Scientist: The target is the PH domain of rat PH and SEC7 domain-containing protein 1.

Target sequence: AVYKHGALVRKVHADPDCRKTPRGKRGWKSFHGILKGMILYLQKEEYQPGKALSEAELKNAISIHHALATRASDYSKRPHVFYLRTADWRVFLFQAPSLEQMQSWITRINVVAA

Starting nanobody sequence: QVQLVESGGGLVQPGGSLRLSCAASGFTFSNYMMYWVRQPPGKGLEWVSGIIENGGLVIYADSVEGRFTIIRDNDKKMVYLQMTSLKTEDTAVYYCAKGDDDGDEKGLEYEGQGTQVTVSS

Computed backbone of the complex, before any changes:
């Protein structure tokens, strides 16, 4: 079941293993986020129920098992930003379309990650 | 060489409207998110609005939501900011900014000359 889907803009903030996201590819990029099971999928195409994900879309997927989403109150360069810190020490910044959507993403991710 | 040229600023009374334009060149425009930021007198840069590559998602600062509309035209390589219900607090130099693939947000700091918007009685 899908717990939440919607538009997100993502930046790779920290990646101890640069092989996952090379340094020249860590800028802010737009995605359609889909929180399903214990995985946050990030795809370029609109969410379509029942459609299989491409190999490229699977490479953007993020395990949220033991992850933590928190409001990025120390990040002032744009509004509605939260961190996602993964168990494998990656840190992402996400921008949601609104404050309400930001809070919803944080809550839904942390419920699943628990 | 990336160039962003802002225009359409001016003097307007409170409650008025203004449309800003940004002409882009020197990069593959449709591959990048685009932004408006502003600098009020004596203050730092303030993020105003952003629009994703295909125009399907727009994001606004809370202070301008409902009053400003960001639009892009990928064929013409243009970004617009339609401003309505202007307030004196909207007085600022407005800059267009290109998103950055390198994970460095400093691209928002190196944009063009900007266009002055002054809202006063």
């Amino acid at each position: 079941a899908v717990y939440k889907h919607g538009a997100l803009v993502r930046k790779v903030h920290a990646d101890p293993d640069c092989r996952k996201t090379p340094r020249g590819k860590r800028g802010w990029k737009s995605f359609h986020g889909i929180l399903k099971g214990m995985i946050l999928y990030l795809q370029k195409e609109e969410y379509q129920p029942g459609k299989a994900l491409s190999e490229a879309e699977l490479k953007n997927a993020i395990s949220i098992h033991h992850a933590l989403a928190t409001r990025a109150s120390d990040y002032s360069k744009r509004p509605h930003v939260f961190y996602l810190r993964t168990a494998d020490w990656r840190v992402f910044l996400f921008q949601a379309p609104s404050l309400e959507q930001m809070q919803s993403w944080i809550t839904r991710i942390n419920v699943v990650a628990a | 060489q990336v160039q962003l040229v802002e225009s359409g600023g001016g003097l307007v009374q409170p409650g008025g409207s203004l449309r800003l334009s940004c002409a882009a060149s020197g990069f593959t425009f449709s591959n990048y998110m685009m932004y408006w930021v502003r600098q009020p007198p004596g203050k730092g840069l303030e993020w105003v609005s952003g629009i994703i590559e295909n125009g399907g998602l727009v994001i606004y600062a809370d202070s301008v939501e409902g009053r400003f509309t960001i639009i892009r035209d990928n064929d013409k390589k243009m970004v617009y900011l339609q401003m309505t219900s202007l307030k004196t607090e909207d007085t600022a130099v407005y800059y267009c900014a290109k998103g950055d693939d390198d994970g460095d947000e400093k691209g928002l700091e190196y944009e063009g000359q900007g266009t002055q918007v002054t809202v006063s009685s």

Colleague: The structures and binding effects may be plausible, but all are computed rather than measured.

Scientist: Numbering each chain sequentially, binder D102 sits in the CDR3 loop and only brushes target R23, G24 and G27. Is predicted binding better after D102L, or not?

Colleague: It's worse, so the starting design remains the parent, our best so far. The mutant has no reliable pose to read contacts from. Losing a negative charge beside this basic target loop may cost more than leucine returns.

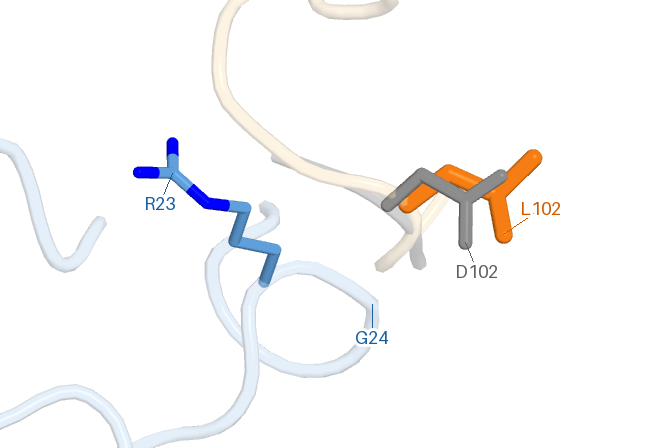
D102L near target R23 and G24, with the old side chain gray, the new one orange and target residues blue. Here and below, any dashes link polar atoms that lie close in one sampled model; the text follows the consensus of the predictions, so the two can differ.

Scientist: Binder I59, just past CDR2, rests against target Q95 and P97. Could I59V give a tighter hold?

Colleague: No, a looser hold is predicted, and the mutant's placement is uncertain. Valine keeps the branching but is one carbon smaller, so it probably fills that space less well.

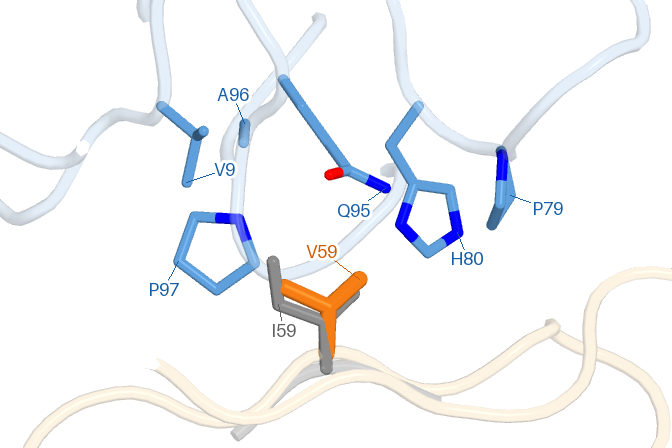
I59V with target V9, P79, H80, Q95, A96 and P97.

Scientist: In CDR2, binder E53 hydrogen-bonds to S30 on a target strand. What's E53D likely to do to binding?

Colleague: Likely diminish it greatly, and no dependable pose emerges. The charge is the same, which suggests a problem of reach: aspartate may be too short to make that bond.

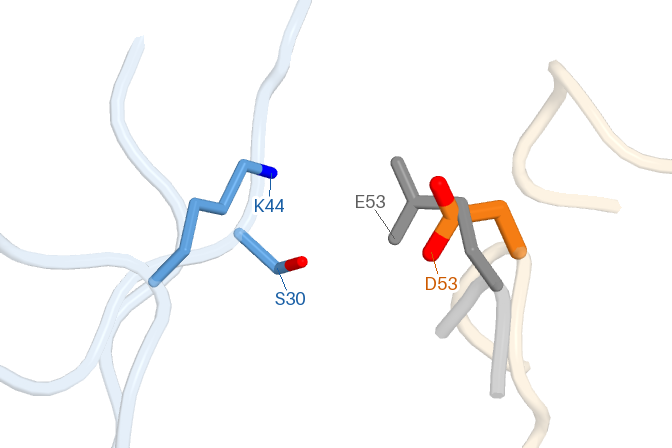
E53D with target S30 and K44.

Scientist: Binder E105, in CDR3, grazes target K11 and K77. How should the E105V mutant rank against the parent?

Colleague: Below it in predicted binding, with no clear docking position. An acid can attract nearby lysines without much direct contact, and valine presumably gives up that attraction.

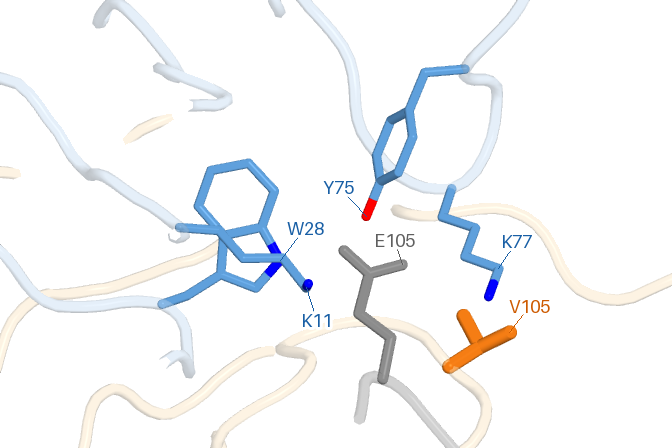
E105V laid onto the parent's pose, with target K11, W28, Y75 and K77.

Scientist: E105W puts a large aromatic ring in place of that same glutamate by the target's lysines. Does binding improve, or not?

Colleague: It's predicted to be far worse, and the contacts can't be assigned. Tryptophan can lie against lysine side chains, but here it may add awkward bulk on top of removing the charge.

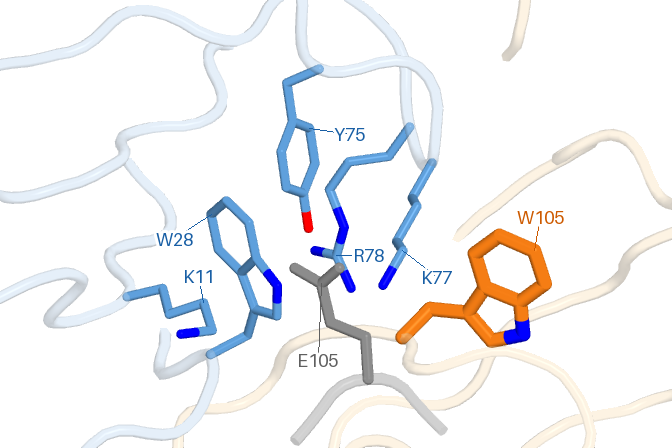
E105W laid onto the parent's pose, with target K11, W28, Y75, K77 and R78.

Scientist: Could E105L, closer in size to the glutamate near target K11 and K77, tighten the hold?

Colleague: No, the modelled hold is much looser, without a trustworthy pose. Similar size apparently doesn't make up for the missing carboxylate.

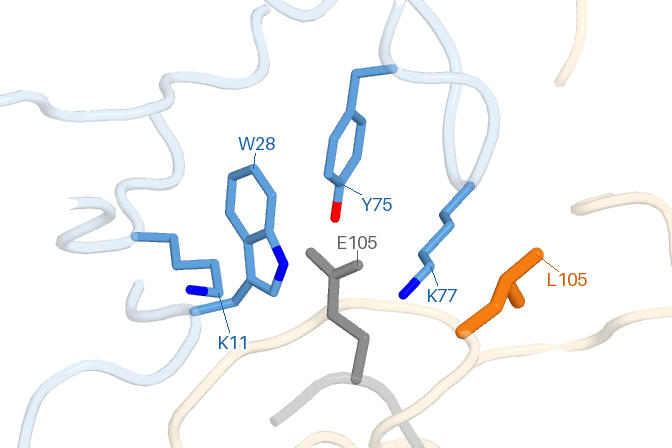
E105L laid onto the parent's pose, with target K11, W28, Y75 and K77.

Scientist: And what's E105I likely to do, replacing the acid beside those same lysines?

Colleague: Likely weaken binding sharply, and again the placement is unresolved. Valine, tryptophan, leucine and isoleucine all fall short despite their different shapes, so I infer that glutamate's charge or polarity matters here.

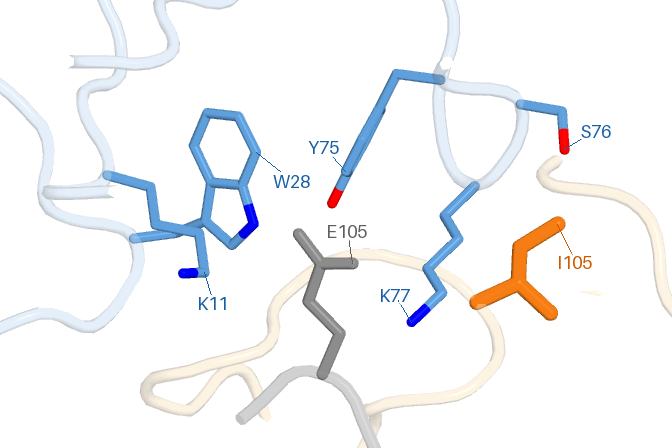
E105I laid onto the parent's pose, with target K11, W28, Y75, S76 and K77.

Scientist: Binder D101 in CDR3 makes a backbone-to-backbone hydrogen bond with target G27. Where should D101G rank against the parent?

Colleague: Below it, with weaker binding expected and no convincing pose. Glycine has the backbone atoms for that bond, but its flexibility may make the loop harder to hold in the necessary shape. The lost charge could matter too.

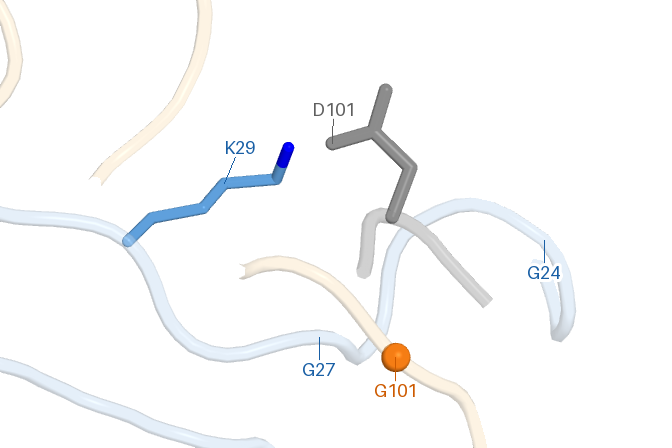
D101G laid onto the parent's pose, with target G24, G27 and K29.

Scientist: Back at binder D102, with its light contact to target R23, G24 and G27, is binding better after D102N?

Colleague: No, it's predicted to be worse, and the mutant can't be placed reliably. Asparagine keeps roughly the shape while dropping the charge. As with leucine, it may offer nothing to replace the attraction to the basic loop.

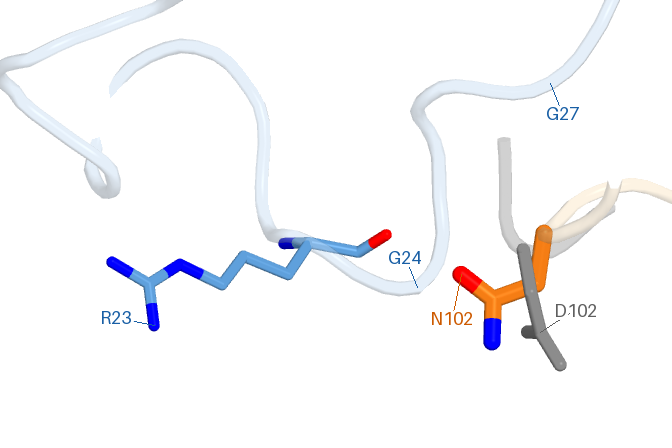
D102N with target R23, G24 and G27.

Scientist: Binder K106, also in CDR3, has no consistent contact with the target. Could K106D give a tighter hold?

Colleague: Yes, a tighter hold is predicted, and this mutant becomes the parent. D106 now lies against target K77. Reversing the charge plausibly turns repulsion between lysines into attraction, although the model shows packing rather than a definite salt bridge.

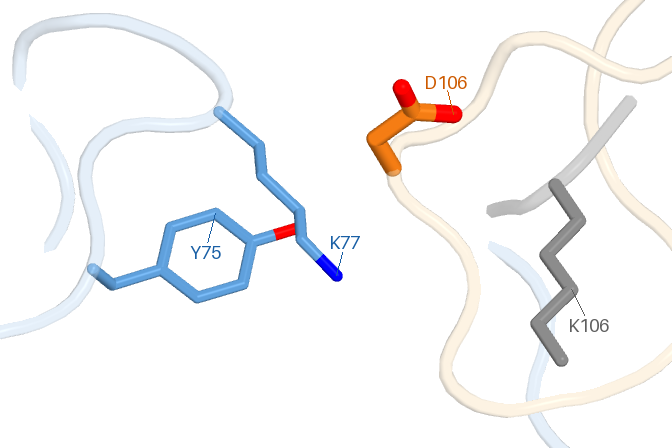
K106D with target Y75 and K77, the old binder laid onto the new pose.

Scientist: In this parent, binder D102 just skims target R23 and G24. What's D102Y likely to do to binding?

Colleague: Likely enhance it, so Y102 is carried forward with D106. The tyrosine settles against target R23 and G24. Its broad ring may supply enough contact to repay the lost charge, as leucine and asparagine apparently don't. Those mutants still carry K106, however, so the comparison isn't exact.

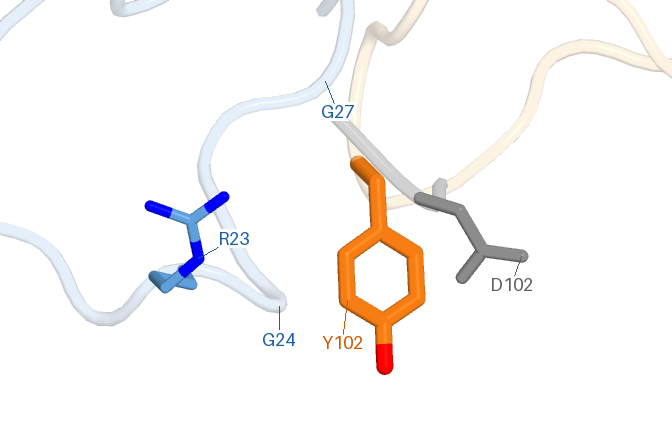
D102Y with target R23, G24 and G27.

Scientist: Binder D106 now touches target K77 and has a backbone hydrogen bond with target R78. How should D106E rank against the parent?

Colleague: Far below it in predicted binding, with no well-defined pose. Negative charge alone seems insufficient. Glutamate's extra carbon may misplace the carboxylate or disturb the loop where that backbone bond forms.

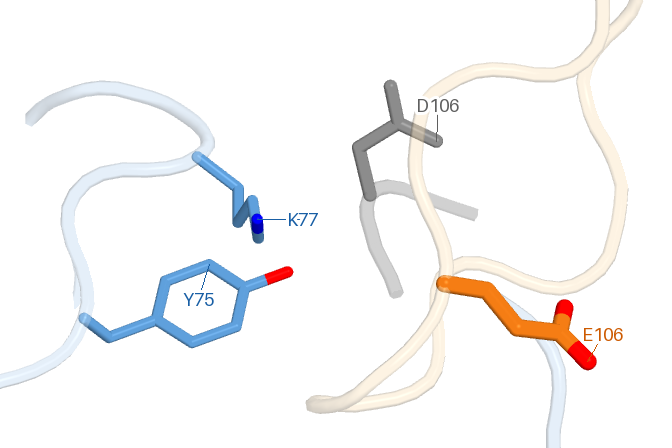
D106E laid onto the parent's pose, with target Y75 and K77.

Scientist: In the current parent, the backbone of binder D101 hydrogen-bonds to those of target R26 and G27. Is binding better after D101Y, or not?

Colleague: It's much worse by prediction, and the new contacts are uncertain. A ring might crowd the closely paired backbones. Since glycine also loses ground, aspartate probably contributes through charge or loop shape, even though the bonds involve its backbone.

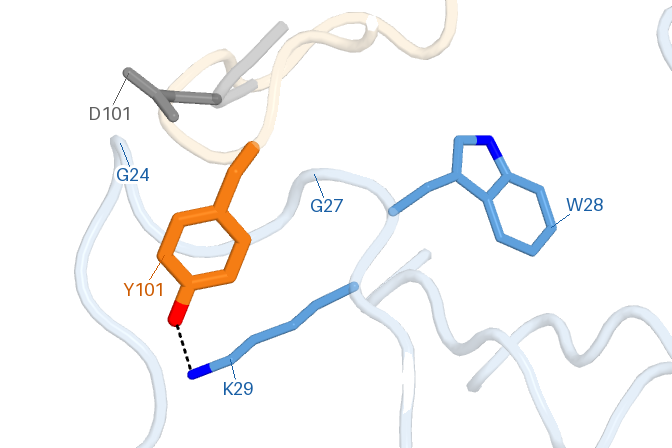
D101Y with target G24, G27, W28 and K29.

Scientist: Binder M33, in CDR1, nestles against target V9, W28 and K29. Could M33W strengthen the hold?

Colleague: No, the computed hold is far looser. W33 keeps only target V9, and the binder shifts. Binder Y35 stops packing against target R78, while target S30 loses both its contact with binder I52 and its hydrogen bond with binder E53. The rigid ring seems too bulky for a space that flexible methionine fits.

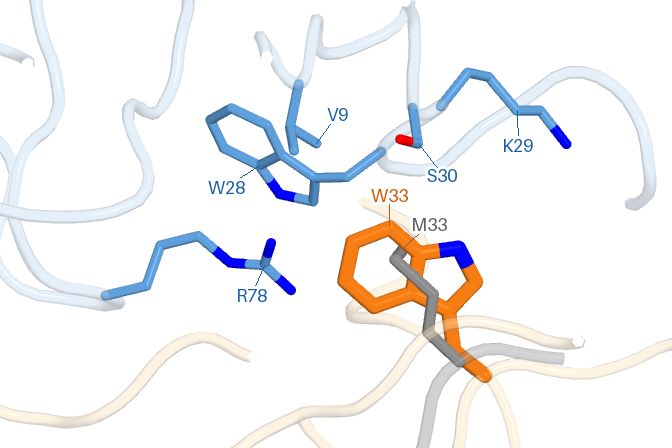
M33W with target V9, W28, K29, S30 and R78.

Scientist: Binder G103 in CDR3 makes glancing contact with target K11 and G27. What's the likely effect of G103A?

Colleague: Likely a large loss of binding. A103 still grazes target K11 but no longer G27, and binder M33 loses target K29. Those small differences don't explain so large a drop. Perhaps the loop needs a backbone conformation that favors glycine.

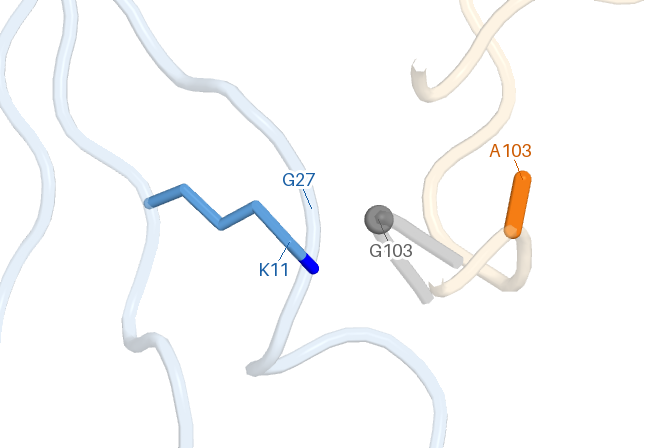
G103A with target K11 and G27.

Scientist: Binder I52, in CDR2, leans on target S30. How should I52N rank against the parent?

Colleague: Above it in predicted binding, so the change is kept. N52 hydrogen-bonds to target S30, while binder E53 loses its own bond to that serine. Binder M33 gains contact with target S30 and gives up W28 and K29. An amide plausibly suits the polar serine better than a hydrocarbon does, though the surrounding rearrangement may also contribute.

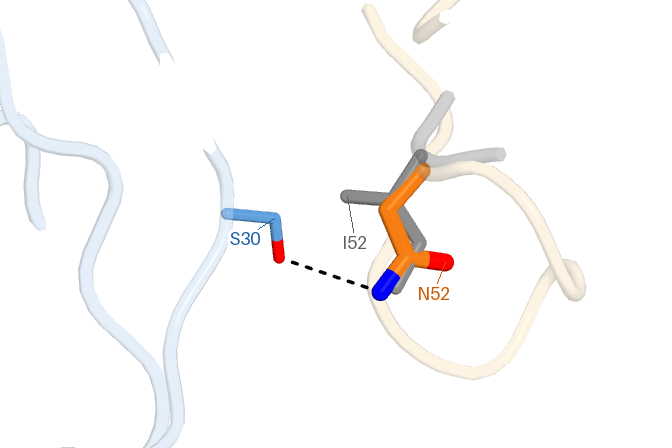
I52N with target S30.

Scientist: Which design ranks best overall?

Colleague: The one combining I52N, D102Y and K106D. It is predicted to bind far better than the start, and its interface is modelled with confidence.

Its sequence is: QVQLVESGGGLVQPGGSLRLSCAASGFTFSNYMMYWVRQPPGKGLEWVSGINENGGLVIYADSVEGRFTIIRDNDKKMVYLQMTSLKTEDTAVYYCAKGDDYGDEDGLEYEGQGTQVTVSS

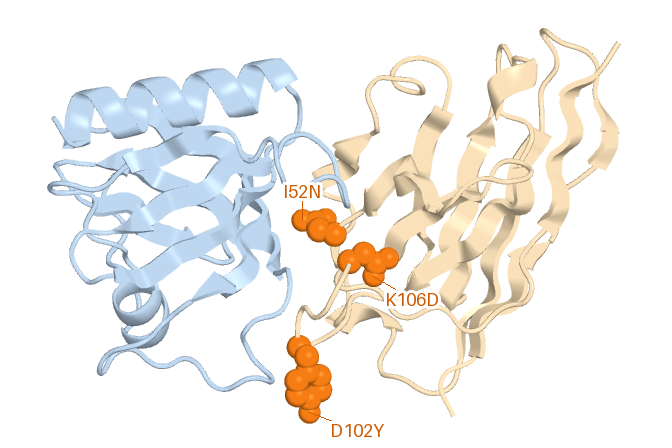
The whole final complex, with the target pale blue, the binder pale orange and side chains that differ from the start as orange spheres.

Scientist: So what does this target want from a binder?

Colleague: Along the target's strands and neighboring loops, the predictions favor closely fitted hydrophobic side chains: binder M33 on target V9 and S30, binder L57 on target A7 and P97, and binder I59 on target Q95 and P97. They also favor a polar partner for target S30, supplied by binder N52.

Binder Y35 hydrogen-bonds to and lies against target R78, binder W47 covers target R78 and P79, and binder D62 hydrogen-bonds to target H80. These binder positions, like L57, aren't varied here, so their best side chains remain unknown.

Facing the target's basic loops, the predictions favor an acidic CDR3 with a well-placed ring. Binder D101 pairs backbones with target G27 and touches G24, binder Y102 rests on target R23 and G24, and the short acid at binder D106 meets target K77 and R78.

Scientist: And what should a binder avoid?

Colleague: The predictions disfavor tryptophan at binder position 33, trimming I59 to valine, hydrophobic replacements for E105, glycine or tyrosine at 101, leucine or asparagine at 102, and even alanine at 103. They also argue against treating aspartate and glutamate as interchangeable, at 53 in the starting design or at 106. They favor matching length as well as charge, and taking care with residues that hardly touch the target.